The target is Immunity protein 35, a bacterial protein, and the sequence used here may represent just one of its domains. The binding site spreads over several strands, the neighboring loops and a little helix, mixing hydrophobic side chains with polar and acidic ones. The binder is a nanobody of 113 residues.

Target sequence: MSLWRFDQVPNAATLTTRQVLEEKKPILVAVHYASDHSWAFLCGTTDDEKDARVIRLGEAHLLDPTIAGISTLPPGHRAYRSLVGGPWTKEKIED

Starting nanobody: EVQLVESGGGVVQPGGSLRLSCVASRIPFFGVRRAWYRQTPGNQRDWLATIILDVVQRYADSVKGRFTVSRDNAKNTVYLQMNSLRPEDTALYYCRDDFGGYWGQGTLVTVSS

Co-folded model of the target and the binder:
Amino acid sequence: MSLWRFDQVPNAATLTTRQVLEEKKPILVAVHYASDHSWAFLCGTTDDEKDARVIRLGEAHLLDPTIAGISTLPPGHRAYRSLVGGPWTKEKIED
Amino acid sequence: EVQLVESGGGVVQPGGSLRLSCVASRIPFFGVRRAWYRQTPGNQRDWLATIILDVVQRYADSVKGRFTVSRDNAKNTVYLQMNSLRPEDTALYYCRDDFGGYWGQGTLVTVSS
Repeated sequence: MSLWRFDQVPNAATLTTRQVLEEKKPILVAVHYASDHSWAFLCGTTDDEKDARVIRLGEAHLLDPTIAGISTLPPGHRAYRSLVGGPWTKEKIED
Repeated sequence: EVQLVESGGGVVQPGGSLRLSCVASRIPFFGVRRAWYRQTPGNQRDWLATIILDVVQRYADSVKGRFTVSRDNAKNTVYLQMNSLRPEDTALYYCRDDFGGYWGQGTLVTVSS
């Protein structure tokens, strides 16, 4: 039995990077936004706005099912890991 | 470093309209997502709207149907179009980069008969 553990539906808009989608870079950064409870799953290797991509949350999960392990991250937090499947270090986004 | 500057606030009658602007001095990757908030004296800042790139817009129930968020990529500017304004919309309005936690200084909107 497969359980969807995120607080957003699989069709929800989710921010990611060109590097994750097109270059198969690993997802190493997660963000759970306080404002609208949306998510971002990022490679951590770019700060260029032209690399931003919007996909469905379900697509992010299909790319890397291990992101389900961060589904309990509270809104207004971001998290980092050093490798896919590794432990997440969580931090609150400063107000 | 991101700097956000809001403008367009002022005094309007109930039922009137205003358009607020939020200009970023630099657009880092995470600045492609902007949010609008407002704050009245003695209260927490309330989320109003979020735009991601120019393709995703989300709104708080309290403003849905009256406020519209939009983006002009050529000007690095995000807008909040406020229609059918009510006295309870009187507040200091802020633009925010939710990833980095950066806030603008705010622009005051007063809705008064």

Residues are numbered sequentially along each chain, not by an antibody scheme. All structures and binding effects described here are predicted, and none has been measured. Each design changes the nanobody and is compared with the best design so far, initially the starting sequence. Residues belong to the nanobody unless marked as the target's.

The first design, T50H + G101M, is predicted to bind more weakly. In CDR2, T50 hydrogen-bonds to target S35 and rests against target D36, while G101 in CDR3 only grazes the target. Both replacements add bulk, but no reliable pose emerges and neither can be blamed individually.

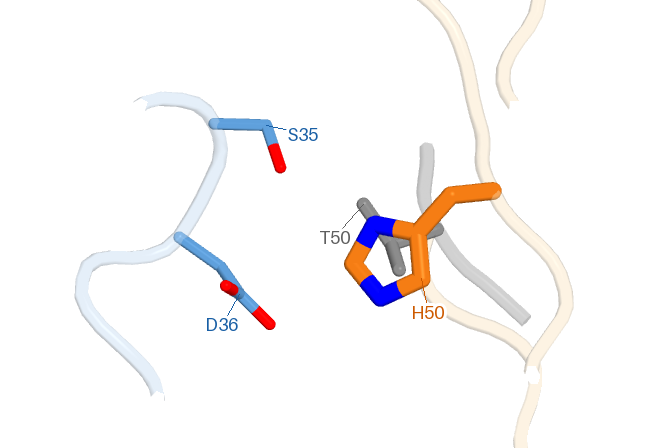
T50H beside target S35 and D36, with the old side chain in gray, the new one in orange and target residues in blue. These views use one predicted model apiece and draw its polar contacts as dashes; the description keeps to bonds found in a majority of the models.

F29R, in CDR1, leaves the modelled interaction essentially unchanged. The phenylalanine lies against target L15, T17, L42, A52, D47 and D48, whereas the arginine contacts only D47, forming a salt bridge. Neighboring F30 takes over the packing on target L15 and T17 and the backbone hydrogen bond to D47, which probably cushions the loss. F29 stays.

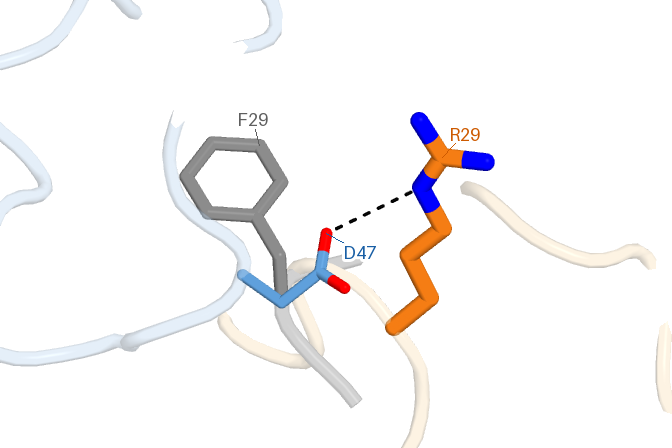
F29R near target D47, with the old binder overlaid on the new pose.

With R33Q, the modelled interaction gets weaker. R33, in CDR1, lies against target Y33, hydrogen-bonds to target S35 and S38, and forms a salt bridge with target D36. Glutamine can still make hydrogen bonds, but it is shorter and uncharged, and this design has no dependable pose.

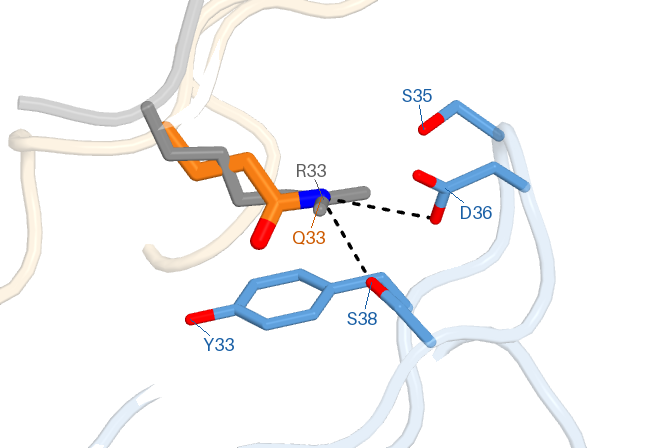
R33Q with target Y33, S35, D36 and S38.

R33I is also computed to be unfavorable. Isoleucine offers hydrophobic surface but none of the polar groups with which arginine engages the target's serines and aspartate. Again the binder cannot be placed with confidence.

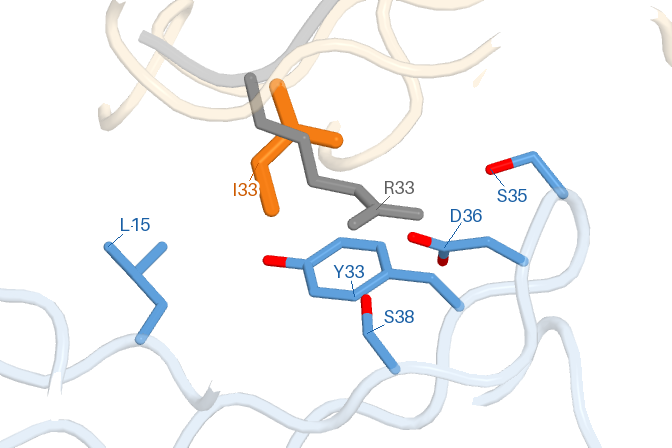
R33I among target L15, Y33, S35, D36 and S38.

R33F + V56A is predicted to destabilize the complex. A phenyl ring could in principle stack on target Y33, but cannot replace the salt bridge, and alanine shortens a CDR2 side chain that touches target A13. The pose is uncertain and the effects are inseparable, though the result fits a need for arginine at 33.

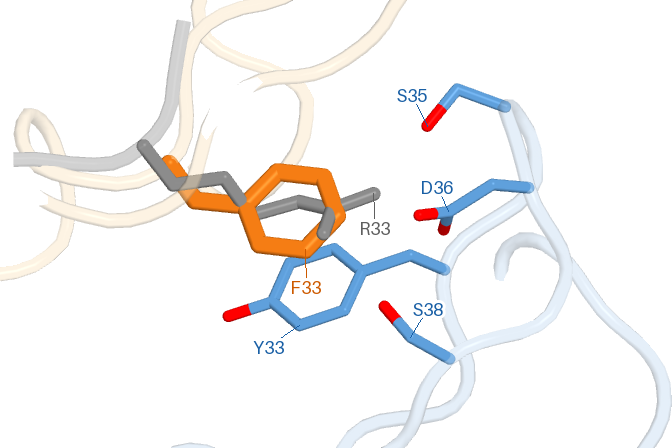
R33F next to target Y33, S35, D36 and S38.

P28S is predicted to bind much more tightly. Both proline and serine at this CDR1 position only brush target D47 and E49, but next door F29 gains another backbone hydrogen bond to D47. Removing the rigid proline ring plausibly lets the loop settle better against the target. P28S is carried forward.

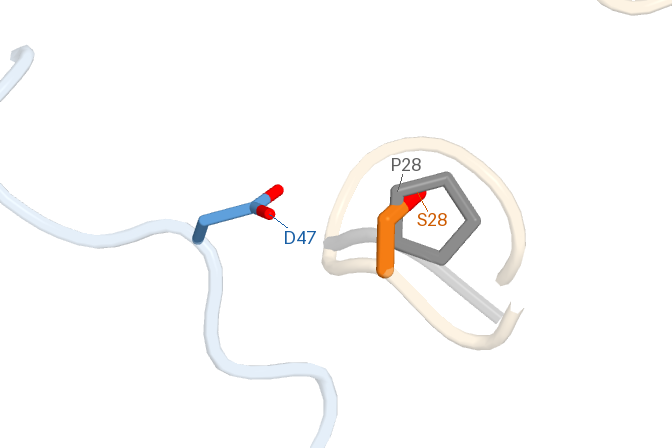
P28S near target D47.

Adding V32A makes the modelled interaction much stronger. In CDR1, valine contacts target L15, E49 and A52, and alanine retains only E49. Elsewhere, S28 hydrogen-bonds to target D47, I52 meets target V54, and framework R71 pairs with target E49. Meanwhile the packing of I27 on target E49, the extra F29 hydrogen bond and the bond from R33 to target S38 disappear. The smaller side chain may allow a better overall fit. The best design so far is now P28S + V32A.

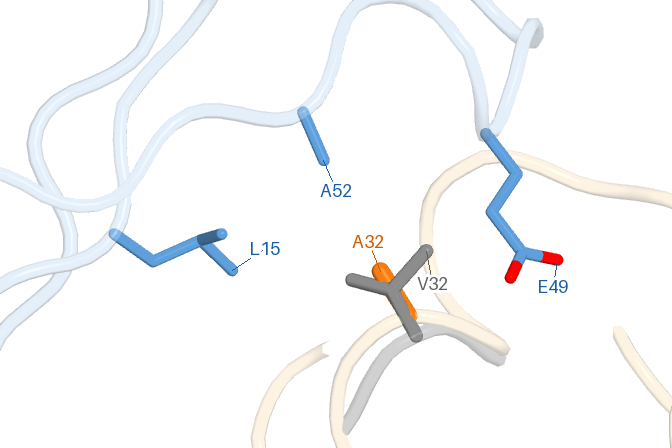
V32A with target L15, E49 and A52.

L53K, in CDR2, is predicted to bind more weakly. Lysine keeps leucine's contact with target A52, hydrogen-bonds to its backbone and reaches target V54. However, it puts a positive charge near target R53, which may offset those gains. The new S28 and I52 contacts are also lost, although the F29 and R33 hydrogen bonds return.

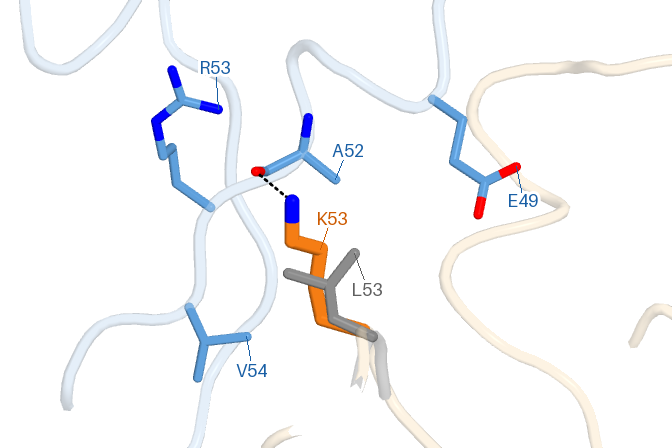
L53K beside target E49, A52, R53 and V54.

L53K + R58N is computed to be strongly unfavorable. K53 again sits near target R53. Also in CDR2, R58 gives up its packing and salt bridge with target D36 for an asparagine hydrogen bond. Losing that charge pair may add to the cost in this setting.

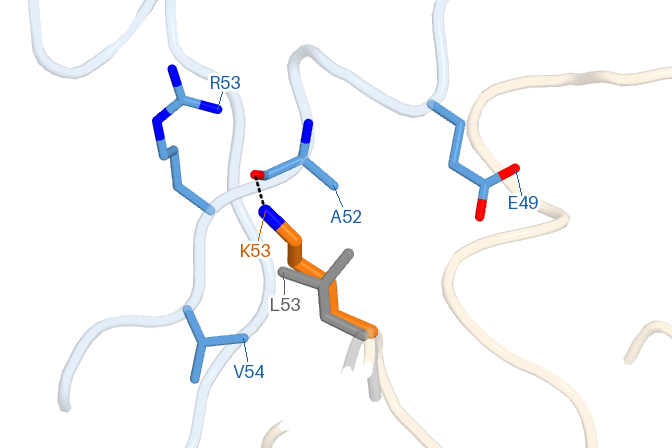
L53K, from the pair with R58N, near target A52, R53 and V54.

With D98E, the modelled interaction gets much weaker. This CDR3 change lengthens an acidic side chain by one carbon, and both versions touch target Y33 and hydrogen-bond to target S35. S28 loses its bond to target D47 and A32 its contact with target E49, while L53 and R33 gain contacts. These shifts do not clearly explain so large a drop.

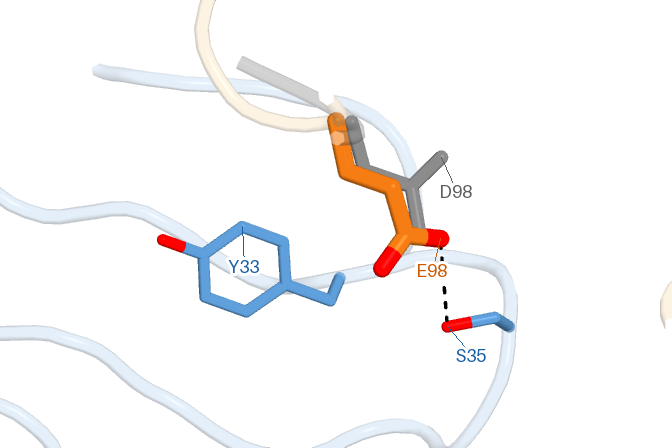
D98E with target Y33 and S35.

D98E + G100N is predicted to stabilize the complex. E98 keeps the same partners, and N100, like the glycine before it, hardly reaches target R78 and I93. F29 adds a contact with target T46, F99 adds one with target V29, and R33 regains target S38, while S28, A32 and I52 lose contacts. Since D98E alone is computed to be unfavorable, G100N makes the difference here, perhaps by restricting the shape of CDR3. It is not tested without E98, and both changes join the best design so far.

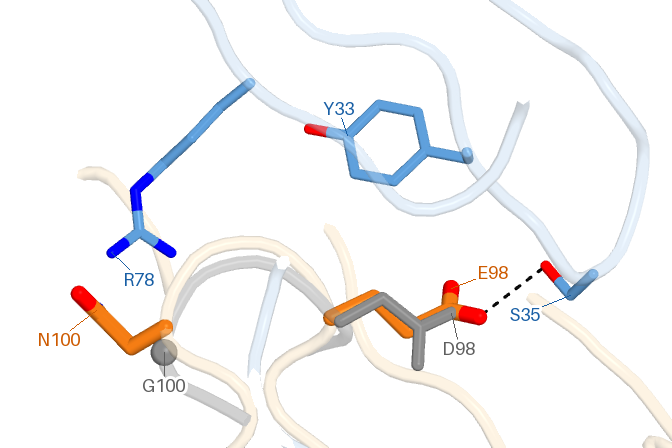
D98E + G100N near target Y33, S35 and R78.

On this new background, L53K + R58N is computed to be roughly neutral and is not kept. K53 still bonds to the backbone of target A52, close to target R53, and N58 both hydrogen-bonds to and rests on target D36. The S28 and I52 contacts that this pair previously displaced are already absent, which may explain the milder result. The same changes can fare differently as their surroundings change.

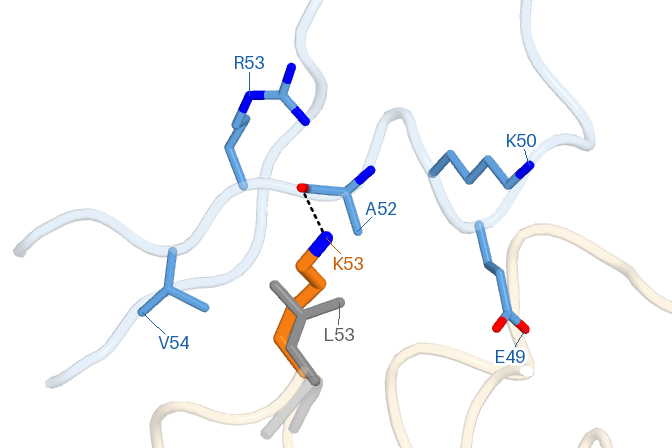
L53K, from the pair with R58N, alongside target E49, K50, A52, R53 and V54.

R26K + A32L is predicted to bind far more weakly. In CDR1, R26 forms a salt bridge with target D47, and A32 now sits just at the edge of target E49 and A52. Lysine preserves the charge, whereas leucine adds bulk where trimming helped earlier. Crowding at 32 is a reasonable guess, but there is no trustworthy pose and the changes are not separated.

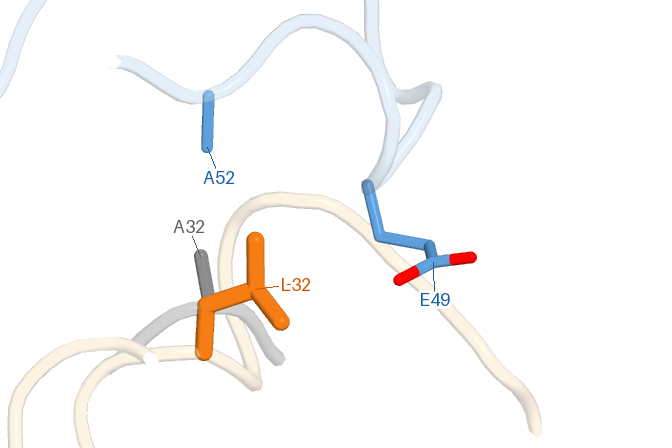
A32L near target E49 and A52.

E98L + F99M is predicted to destabilize the complex severely. Leucine cannot make the hydrogen bond from E98 to target S35, and flexible methionine replaces a flat ring seated against target V29, V31 and R78. Either loss in CDR3 could matter, and the resulting pose is too uncertain to interpret.

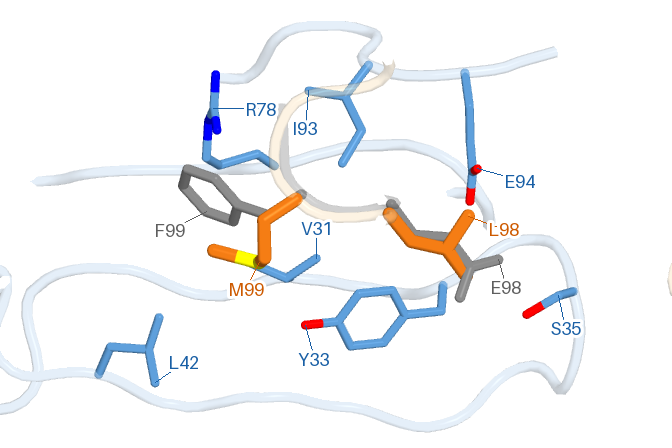
E98L + F99M among target V31, Y33, S35, L42 and R78.

R33A makes the modelled interaction much weaker and yields no convincing pose. A methyl group cannot reproduce arginine's network with target Y33, S35, D36 and S38. Polar, branched, aromatic and small replacements have all fallen short, suggesting that this spot needs arginine's reach, charge and hydrogen-bond donors.

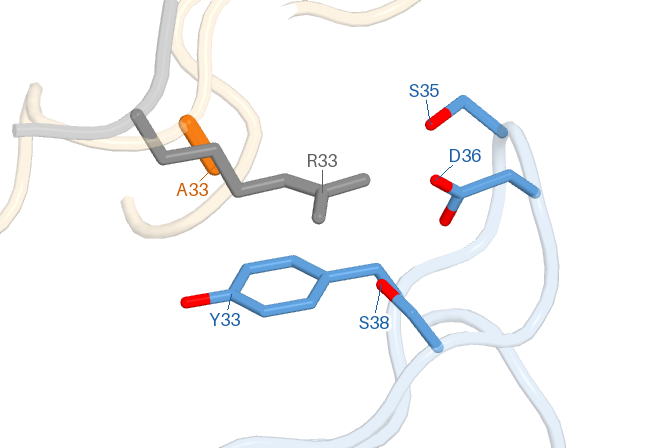
R33A with target Y33, S35, D36 and S38.

F29R + G31R is computed to be highly unfavorable. R29 retains only a contact with target D47, this time without a salt bridge, and R31 stays as peripheral to target E49 as the glycine was. F30 again fills in, on target L15 and L42, but R26 loses its salt bridge to target D47. F29R alone was about neutral in the starting sequence, so the cost could come from G31R, the combination or the altered background.

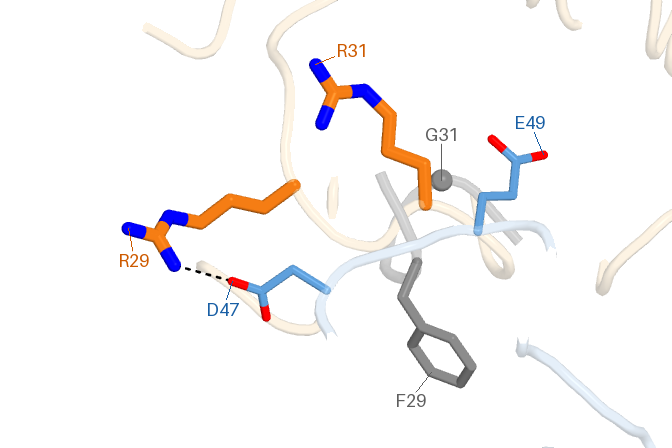
F29R + G31R near target D47 and E49, with the old binder superimposed on the new pose.

L53K alone now leaves predicted binding about the same. The hydrogen bond to the backbone of target A52 again comes with a like charge near target R53, and I27 picks up a contact with target E49. Gains and costs seem to cancel, so leucine stays.

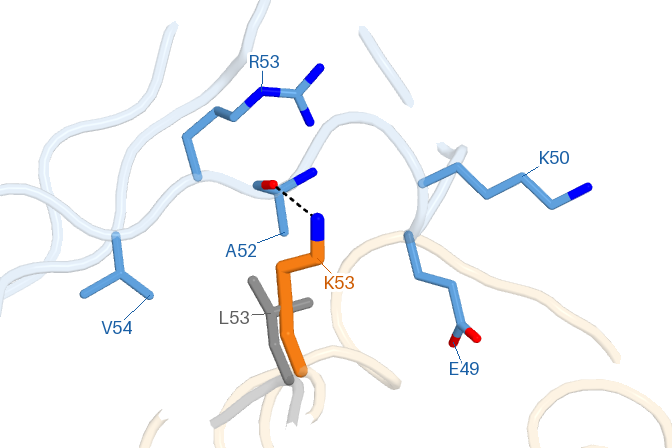
L53K with target E49, K50, A52, R53 and V54.

R58N alone has no appreciable effect on the modelled interaction and is not adopted. A hydrogen bond to target D36 replaces arginine's packing and salt bridge. On this background, that charge pair appears dispensable, perhaps because R33 also pairs with D36.

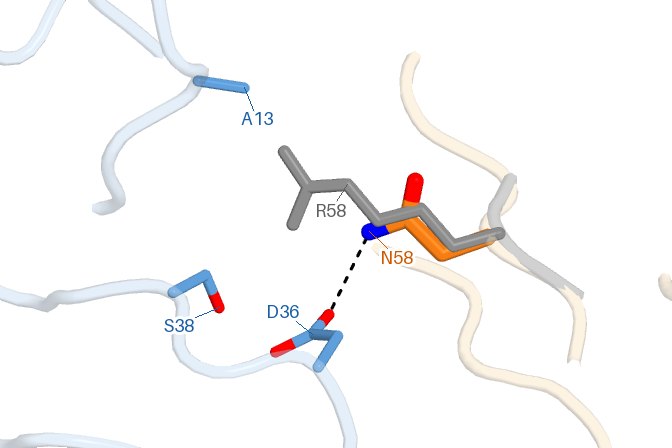
R58N near target A13, D36 and S38.

The best design overall is P28S + V32A + D98E + G100N. It has a confidently modelled interface and is predicted to bind much more tightly than the starting nanobody.

Final sequence: EVQLVESGGGVVQPGGSLRLSCVASRISFFGARRAWYRQTPGNQRDWLATIILDVVQRYADSVKGRFTVSRDNAKNTVYLQMNSLRPEDTALYYCRDEFNGYWGQGTLVTVSS

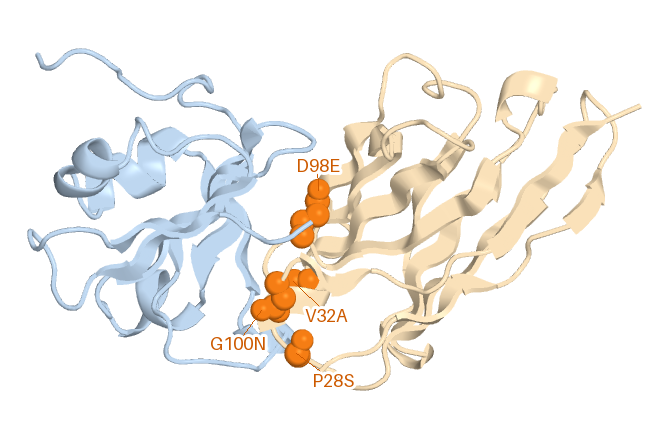
The whole final complex, with the target in pale blue, the binder in pale orange and side chains that differ from the start as orange spheres.

For this target, the predictions favor arginine at 33, facing target Y33, S35, D36 and S38. They also favor keeping the aromatic contacts of F29 around target L15 and L42 and of F99 on target V29 and V31, although F30 can partly stand in for F29. R26, R71 and R96 pair with target D47, E49 and D95 respectively, but their individual contributions are not isolated.

Around these contacts, the predicted gains come from residues that scarcely touch the target in the final model: serine in place of proline at 28, a small alanine at 32, and asparagine at 100 alongside an acidic residue at 98 that bonds to target S35. The predictions argue against replacing R33, introducing E98 without N100, and the bulkier pairs tried at 50 and 101 or at 29 and 31. Even at this acid-rich site, extra positive charge brings no computed benefit where tried, and lysine at 53, beside target R53, is neutral at best.